A nanobody against the strands of LptE

A binder for this site has to satisfy charged and greasy groups that sit side by side. The target is the LPS-assembly lipoprotein LptE from an unclassified Nitrospinota bacterium, and the surface in question mixes basic and acidic side chains with aromatic rings and exposed strand backbone. Covering the rings and pairing with the backbone must be done without burying a charge that has no partner. All structures and outcomes here are computational predictions, not experimental measurements.

Target sequence: MSFFTRCLLLIAHCSLLFTACGYNLVGRGASLQPHIKTISIPIFQNKSGEPNIEFEITNRIRDGFIEDGRLKMMGDGDSDLILNGEIIRYSLKPVAFDSRDNATEYWVEIGVMIKLEDRAKDNVILQQELYTKWDYKVSQSVTETDIQRLEAIRQAGKKLAQEIVNIVIEGF

Starting nanobody: QVQLQESGGGLVQPGGSLRLSCAASGTILASRDMGWYRQAPGKERELVASIDSNGGKDYAESVEGRFTISRDNVKNTLYLQMNSLKPEDTAMYYCRDINGISWGQGTQVTVSS

Backbone model:
């Protein structure tokens, strides 16, 4: 059974529970209002202390909305929704130790504060903190370990993006 | 200095429950990121559960939904509630300031088949 066929079956089951009209809309109560078609996502403010993480996190979130496709991504200017964010936490947590008490695995933890506004109504739709994590292993070299850490940041950002897209698209 | 004393381990049947305690002196647990680690024979010590200074909790995938970490700030004590225990949970359990440098003696949990 193909991936496409599995996606179609899931859409059909959701529509049996909640009948809402609109292309690419699944599983909704008071989800996206008909006039909301566009979103803008400025670069998140970085309050975490880890340099350049805001570009990676913001781009992963933008990619999440582009892949979802129900809202058109807009640059600066006139969009129906604006999603502002702050990166409020970046930390490394050792999660495994070898017999010499050296850390062999870490979690990268990333926290954001997001604020979603409806520009036409000039009101805040939601504001909340979200936290996510992704693991990486320590390797033989410092350089390769840093590459693993950067990849974990990217993966954490993708996971965070999936959650944010769900909240925005389905949490209306 | 900081001293951590684990207790509450024992022998239990599969499906049973135990509550581990970690009494602390020389530090205030509420201000620290704390964790429970375990070490089975021949394996690395691995994080089981953590609680940060803001009360945020995280769990290893193997124990999520079965174990609960908590902290009593009045007693300065860290807890691990372990439910639906399985033989693979058999290990020496340690509490630790995640960013600290020392380990306690641990407490043995044995889940017999």
């Amino acid at each position: 059974m193909s991936f496409f066929t599995r996606c179609l079956l899931l859409i059909a089951h959701c529509s049996l529970l909640f009948t809402a009209c609109g292309y690419n809309l699944v599983g909704r109560g008071a989800s996206l209002q008909p006039h909301i078609k566009t979103i803008s996502i400025p670069i998140f403010q970085n309050k975490s202390g880890e340099p350049n993480i805001e570009f990676e996190i913001t781009n992963r979130i933008r990619d999440g909305f582009i892949e979802d496709g129900r809202l058109k991504m807009m640059g600066d200017g006139d969009s129906d929704l604006i999603l502002n964010g702050e990166i409020i936490r970046y930390s490394l947590k050792p999660v495994a130790f070898d017999s010499r008490d050296n850390a062999t695995e870490y979690w990268v933890e990333i926290g954001v504060m997001i604020k979603l506004e409806d520009r036409a109504k000039d009101n805040v739709i939601l504001q909340q903190e979200l936290y996510t994590k992704w693991d990486y292993k320590v390797s033989q070299s410092v350089t390769e370990t840093d590459i693993q850490r950067l990849e974990a940041i990217r993966q954490a950002g993708k996971k965070l993006a999936q959650e944010i897209v769900n909240i925005v698209i389905e949490g209306f | 200095q900081v001293q951590l004393q684990e207790s509450g381990g024992g022998l239990v049947q599969p499906g049973g429950s135990l509550r581990l305690s970690c009494a602390a002196s020389g530090t205030i647990l509420a201000s620290r990121d704390m964790g429970w680690y375990r070490q089975a024979p021949g394996k690395e010590r691995e994080l089981v559960a953590s609680i940060d200074s803001n009360g945020g909790k995280d769990y290893a995938e193997s124990v999520e939904g079965r174990f609960t970490i908590s902290r009593d700030n009045v007693k300065n004590t860290l807890y691990l509630q372990m439910n639906s225990l399985k033989p693979e949970d058999t290990a020496m359990y340690y509490c630790r300031d995640i960013n600290g440098i020392s380990w306690g003696q641990g407490t043995q949990v044995t889940v017999s088949s």

Numbering is sequential along each chain, with no antibody scheme applied, and every mutation is in the nanobody. At the start its framework does much of the work. The backbones of Arg45 and Leu47 hydrogen-bond to those of the target's Phe97 and Val95, while Tyr37 and Trp103 help cover that Phe97. From CDR2, Asp52 pairs with the target's Arg89, and Asp58 with its Lys93 and Lys133. Each trial is built on and compared with the reference, the best design so far.

The first trial is Ile28Thr + Gly56Phe, in CDR1 and CDR2, where neither original residue has a steady contact with the target. The design ranks higher and becomes the reference. Thr28 stays out of the interface, while Phe56 lies against the target's Tyr131. Adding a ring beside an aromatic neighbour buries more surface and is the likelier explanation, though the two mutations are not separated.

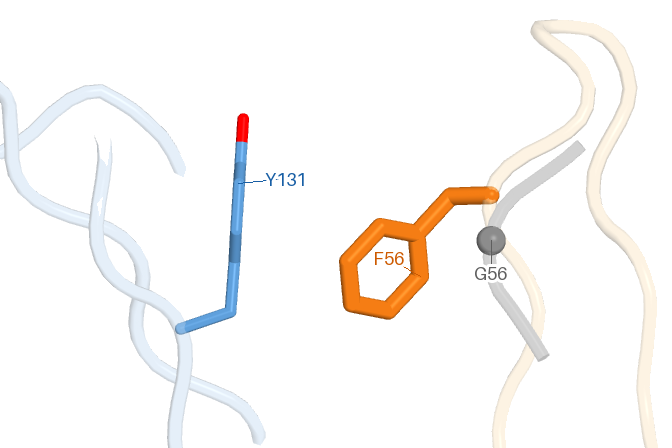
Gly56Phe beside the target's Tyr131, with the old side chain gray, the new one orange and target residues blue. Dashes in these pictures mark polar contacts in a single prediction; the discussion ignores those that don't recur across predictions.

Next comes Ser50Gln + Tyr59Gln, both in CDR2. Ser50 rests against the target's Lys93 and hydrogen-bonds to it, and Tyr59 bonds to the target's Lys133 through its backbone. This pair ranks lower. Gln59 keeps the backbone bond, and Gln50 reaches the target's Lys93, Glu109 and Trp107. The nanobody's Asp33 gains a salt bridge to Lys93, but its Leu47 loses touch with that lysine. The longer side chain may disturb a snug arrangement, or the loss of the tyrosine ring may be the cost.

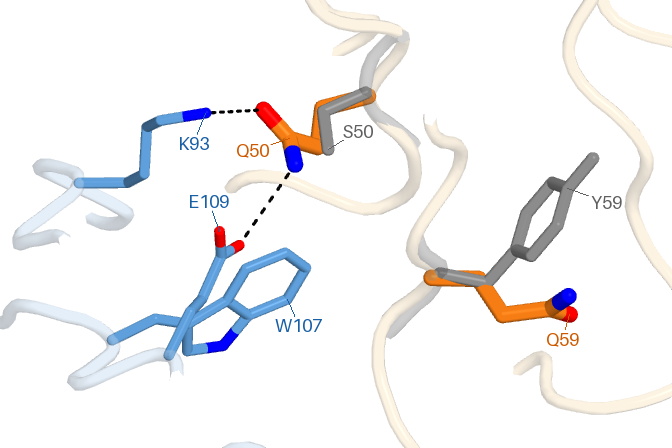
Ser50Gln + Tyr59Gln, with the target's Lys93, Trp107 and Glu109.

Ile101Lys changes a CDR3 residue that has no lasting contact with the target. It ranks higher, and the lysine is carried forward. The new side chain only grazes the target's Asp101, which happens to share its number. A positive charge near that acidic loop residue plausibly helps even without a settled salt bridge.

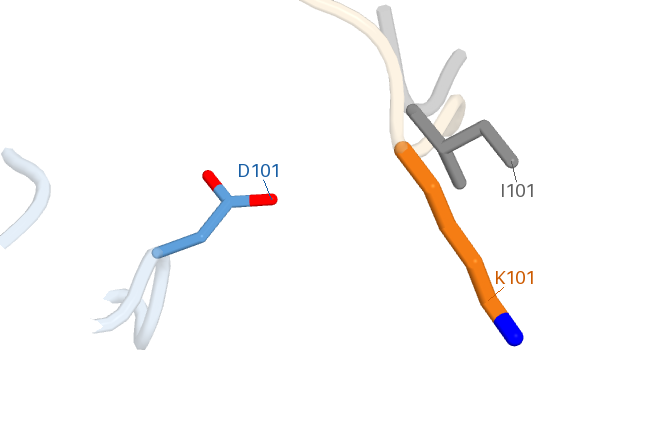
Ile101Lys and the target's Asp101.

Ser50Asp + Lys101Tyr replaces the serine bonded to the target's Lys93 and the lysine near its Asp101. The result ranks below the reference. Asp50 forms a salt bridge with Lys93, but the nanobody's Leu47 and Ile98 both lose contact with that residue, and Tyr101 merely brushes the target's aspartate. The new ion pair may not repay the lost packing and the missing positive charge.

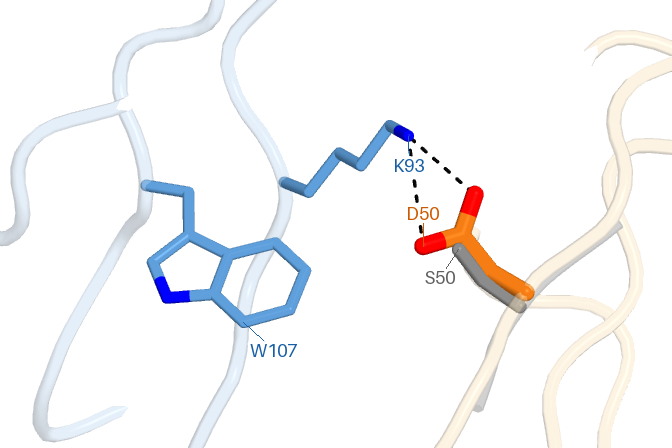
Ser50Asp with the target's Lys93 and Trp107.

In Asp58Glu + Lys101Glu, the lysine near the target's Asp101 changes along with a CDR2 aspartate that lies against the target's Trp107, pairs with its Lys133 and sits close to the like charge of its Glu109. The variant ranks lower. Glu58 loses the salt bridge yet stays near Glu109, and Glu101 has no steady contact. Both changes look electrostatically unfavourable, and either could account for the drop.

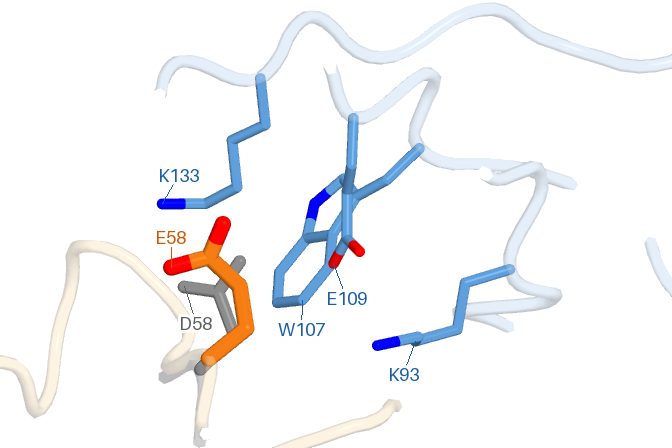
Asp58Glu among the target's Lys93, Trp107, Glu109 and Lys133.

Phe56Tyr + Ile98Leu alters the ring that touches the target's Arg89 and Tyr131 in the reference, and a CDR3 residue that rests on its Lys93 and Pro94. Together they rank lower. Tyr56 keeps Tyr131 but loses Arg89, Leu98 no longer holds any contact, and the nanobody's Trp103 sits less closely against the target's Asp101. Chemically conservative as these mutations are, they seem to loosen the fit in several places.

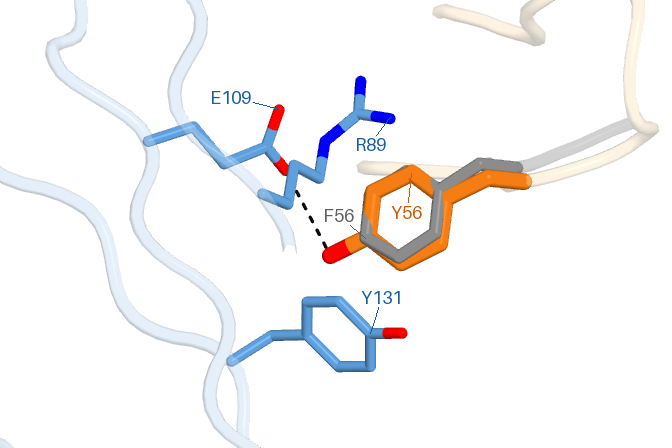
Phe56Tyr with the target's Arg89, Glu109 and Tyr131.

Ile98Thr alone puts a smaller, polar side chain in place of the one against the target's Lys93 and Pro94. The ranking is essentially unchanged, and the reference stays. Thr98 only skims Pro94, while the nanobody's Asp58 gains a salt bridge to Lys93 and gives up some contact with the target's Lys133. The isoleucine's packing appears to be worth little, or to be easily offset.

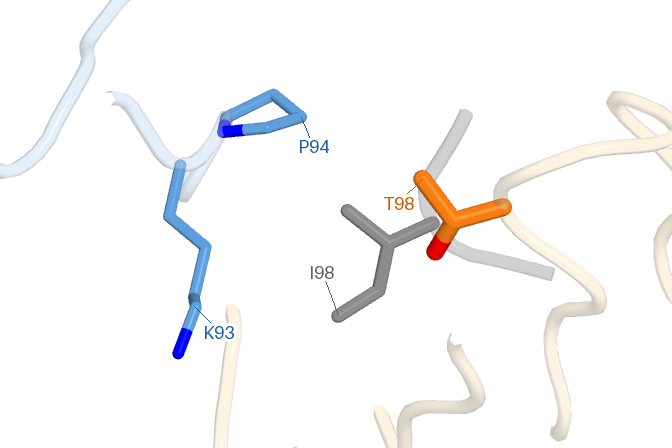
Ile98Thr beside the target's Lys93 and Pro94.

Ser50Arg + Phe56Trp enlarges both the serine at the target's Lys93 and the ring at its Arg89 and Tyr131. This design ranks far lower. The model cannot place it on the target with confidence, so there are no new contacts to read. An arginine beside Lys93 would bring crowding and repulsion, and the indole may add to the trouble.

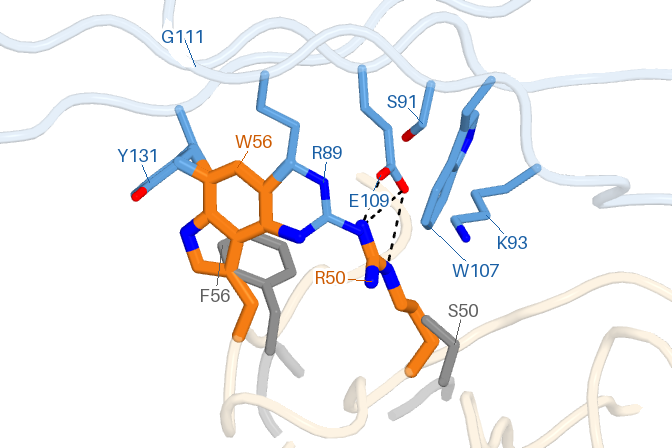
Ser50Arg + Phe56Trp, with target residues including Arg89, Lys93, Trp107, Glu109 and Tyr131.

Asp58Lys + Ile98Val reverses the charge paired with the target's Lys133 and trims the side chain on its Lys93 and Pro94. The pair ranks far below the reference, with no reliable binding geometry. Since the similarly sized threonine is tolerated at 98, suspicion falls on Lys58, which would put a positive charge among the target's lysines.

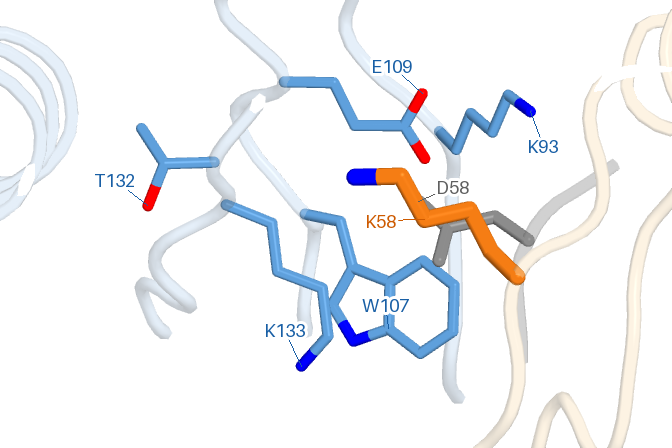
Asp58Lys with target residues including Lys93, Trp107, Glu109 and Lys133.

Asp58Thr removes the same charge, the partner of the target's Lys133 and neighbour of its Trp107 and Glu109. It ranks about level with the reference and is not kept. Thr58 touches all of these residues and hydrogen-bonds to Glu109. Nearby, the nanobody's Ala60 meets Trp107 and its Glu61 pairs with the target's Lys159. Losing the original salt bridge is probably balanced by these gains and by relief of the repulsion from Glu109.

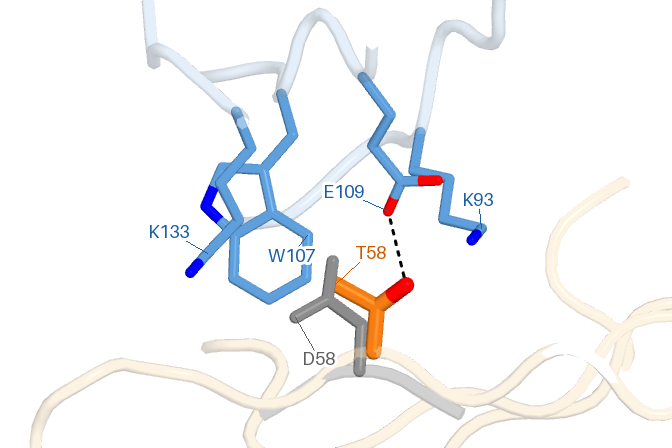
Asp58Thr among the target's Lys93, Trp107, Glu109 and Lys133.

Ser50Arg + Tyr59Trp changes the serine bonded to the target's Lys93 and the tyrosine whose backbone meets its Lys133. The design ranks much lower, and its placement is uncertain. Arg50 has now fared this way with two different partners, which implicates it without isolating it.

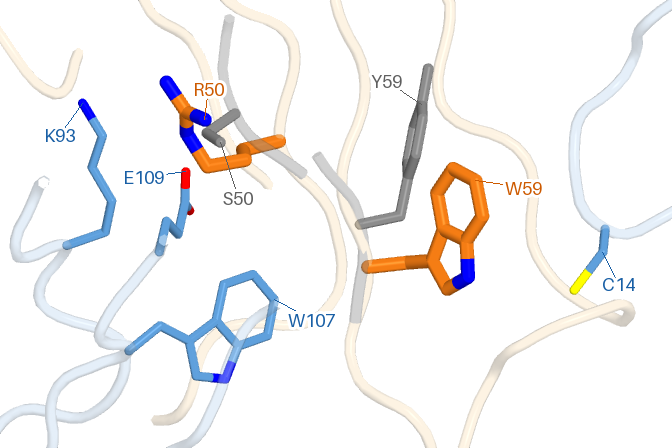
Ser50Arg + Tyr59Trp, with target residues including Lys93, Trp107 and Glu109.

With Ser50Tyr + Arg96Ser, that serine changes together with a CDR3 arginine that lies on the target's Phe97 and forms a salt bridge with its Asp101. The combination ranks lower. Tyr50 hydrogen-bonds to the target's Arg89 and Glu109 and touches its Lys93 and Trp107, and the nanobody's Asp33 and Arg45 pick up salt bridges to Lys93 and Asp101 respectively. But Ser96 contacts nothing steadily, and the framework's Tyr37, Leu47 and Trp103 each lose an interaction. The gains seem not to compensate for a weakened framework patch.

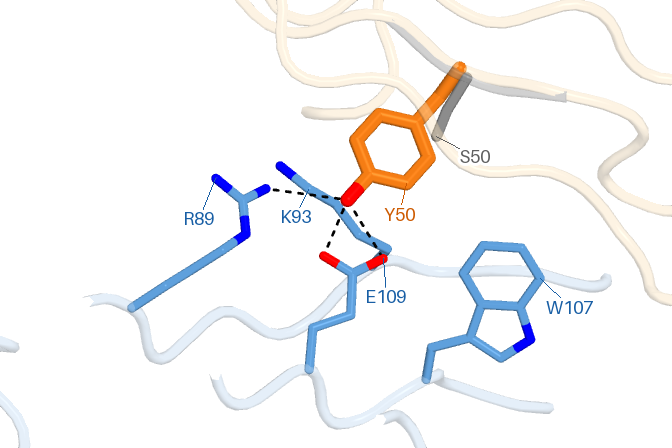
Ser50Tyr with the target's Arg89, Lys93, Trp107 and Glu109.

Ser50Ala + Asp58Tyr removes the hydroxyl bonded to the target's Lys93 and the carboxylate paired with its Lys133. It ranks far lower, and no trustworthy complex emerges. The lysines may be left short of polar partners, and a tyrosine may be too bulky beside the target's Trp107.

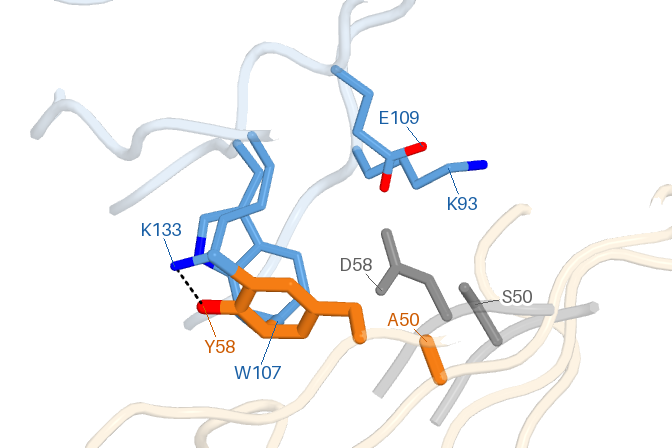
Ser50Ala + Asp58Tyr, with the target's Lys93, Trp107, Glu109 and Lys133.

Ser50Lys + Phe56Glu puts charges in place of the serine at the target's Lys93 and the ring on its Arg89 and Tyr131. The variant ranks far beneath the reference and finds no convincing position on the target. Lys50 would face another lysine and Glu56 would give up the aromatic packing, so both are plausible causes.

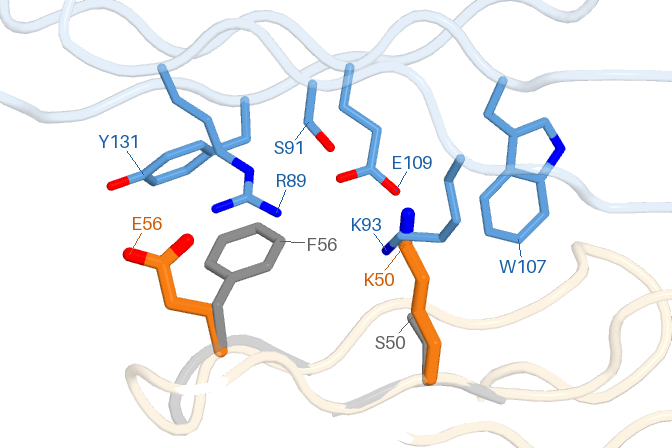
Ser50Lys + Phe56Glu laid onto the earlier design's pose, with target residues including Arg89, Lys93, Glu109 and Tyr131.

Arg32Ser + Lys57Ile changes basic residues in CDR1 and CDR2, neither in steady contact with the target. This design ranks higher and becomes the reference. The new residues make no steady contact either. The nanobody's Asp58 gains a salt bridge to the target's Lys93 and sits less closely against its Lys133, while Ile98 loses touch with Lys93. A similar shift brings no gain with Ile98Thr, so the contacts do not explain the result. Less positive charge near a basic patch is one possibility.

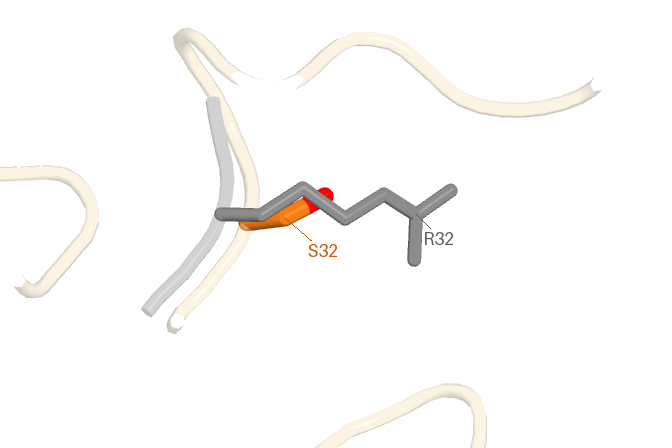
Arg32Ser, with no target residue close enough to be drawn.

The best design overall carries Ile28Thr + Arg32Ser + Gly56Phe + Lys57Ile + Ile101Lys. It ranks far higher than the start, and its predicted interface is moderately confident.

Final nanobody: QVQLQESGGGLVQPGGSLRLSCAASGTTLASSDMGWYRQAPGKERELVASIDSNGFIDYAESVEGRFTISRDNVKNTLYLQMNSLKPEDTAMYYCRDINGKSWGQGTQVTVSS

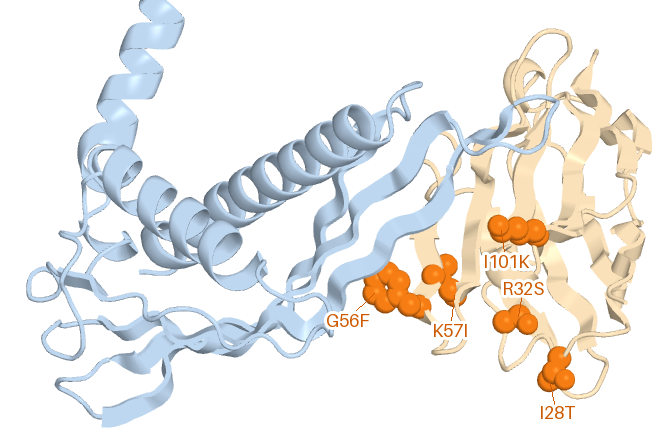
The final complex, with the target pale blue, the nanobody pale orange and side chains that differ from the start as orange spheres.

The predictions favor keeping the framework against the target's strand from Pro94 to Phe97, with backbone pairing from Arg45 and Leu47, cover from Tyr37 and Trp103, and Glu44 bonded to the target's Thr104. These residues are never mutated, so their importance is inferred from their contacts. Near the target's Asp101, positive side chains are preferred, as with the nanobody's Arg96 and Lys101, whereas position 98 accepts either isoleucine or threonine.

Around the target's Arg89, Lys93 and Lys133, the predictions favor compact polar or acidic residues: serine at 50, aspartate at 52, and aspartate or threonine at 58, with phenylalanine at 56 against the target's Tyr131. Every design that replaces Ser50 ranks lower, although each also carries another mutation. The things to avoid are positive charge or extra bulk at 50 and 58, and new polar contacts that come at the expense of the framework's packing.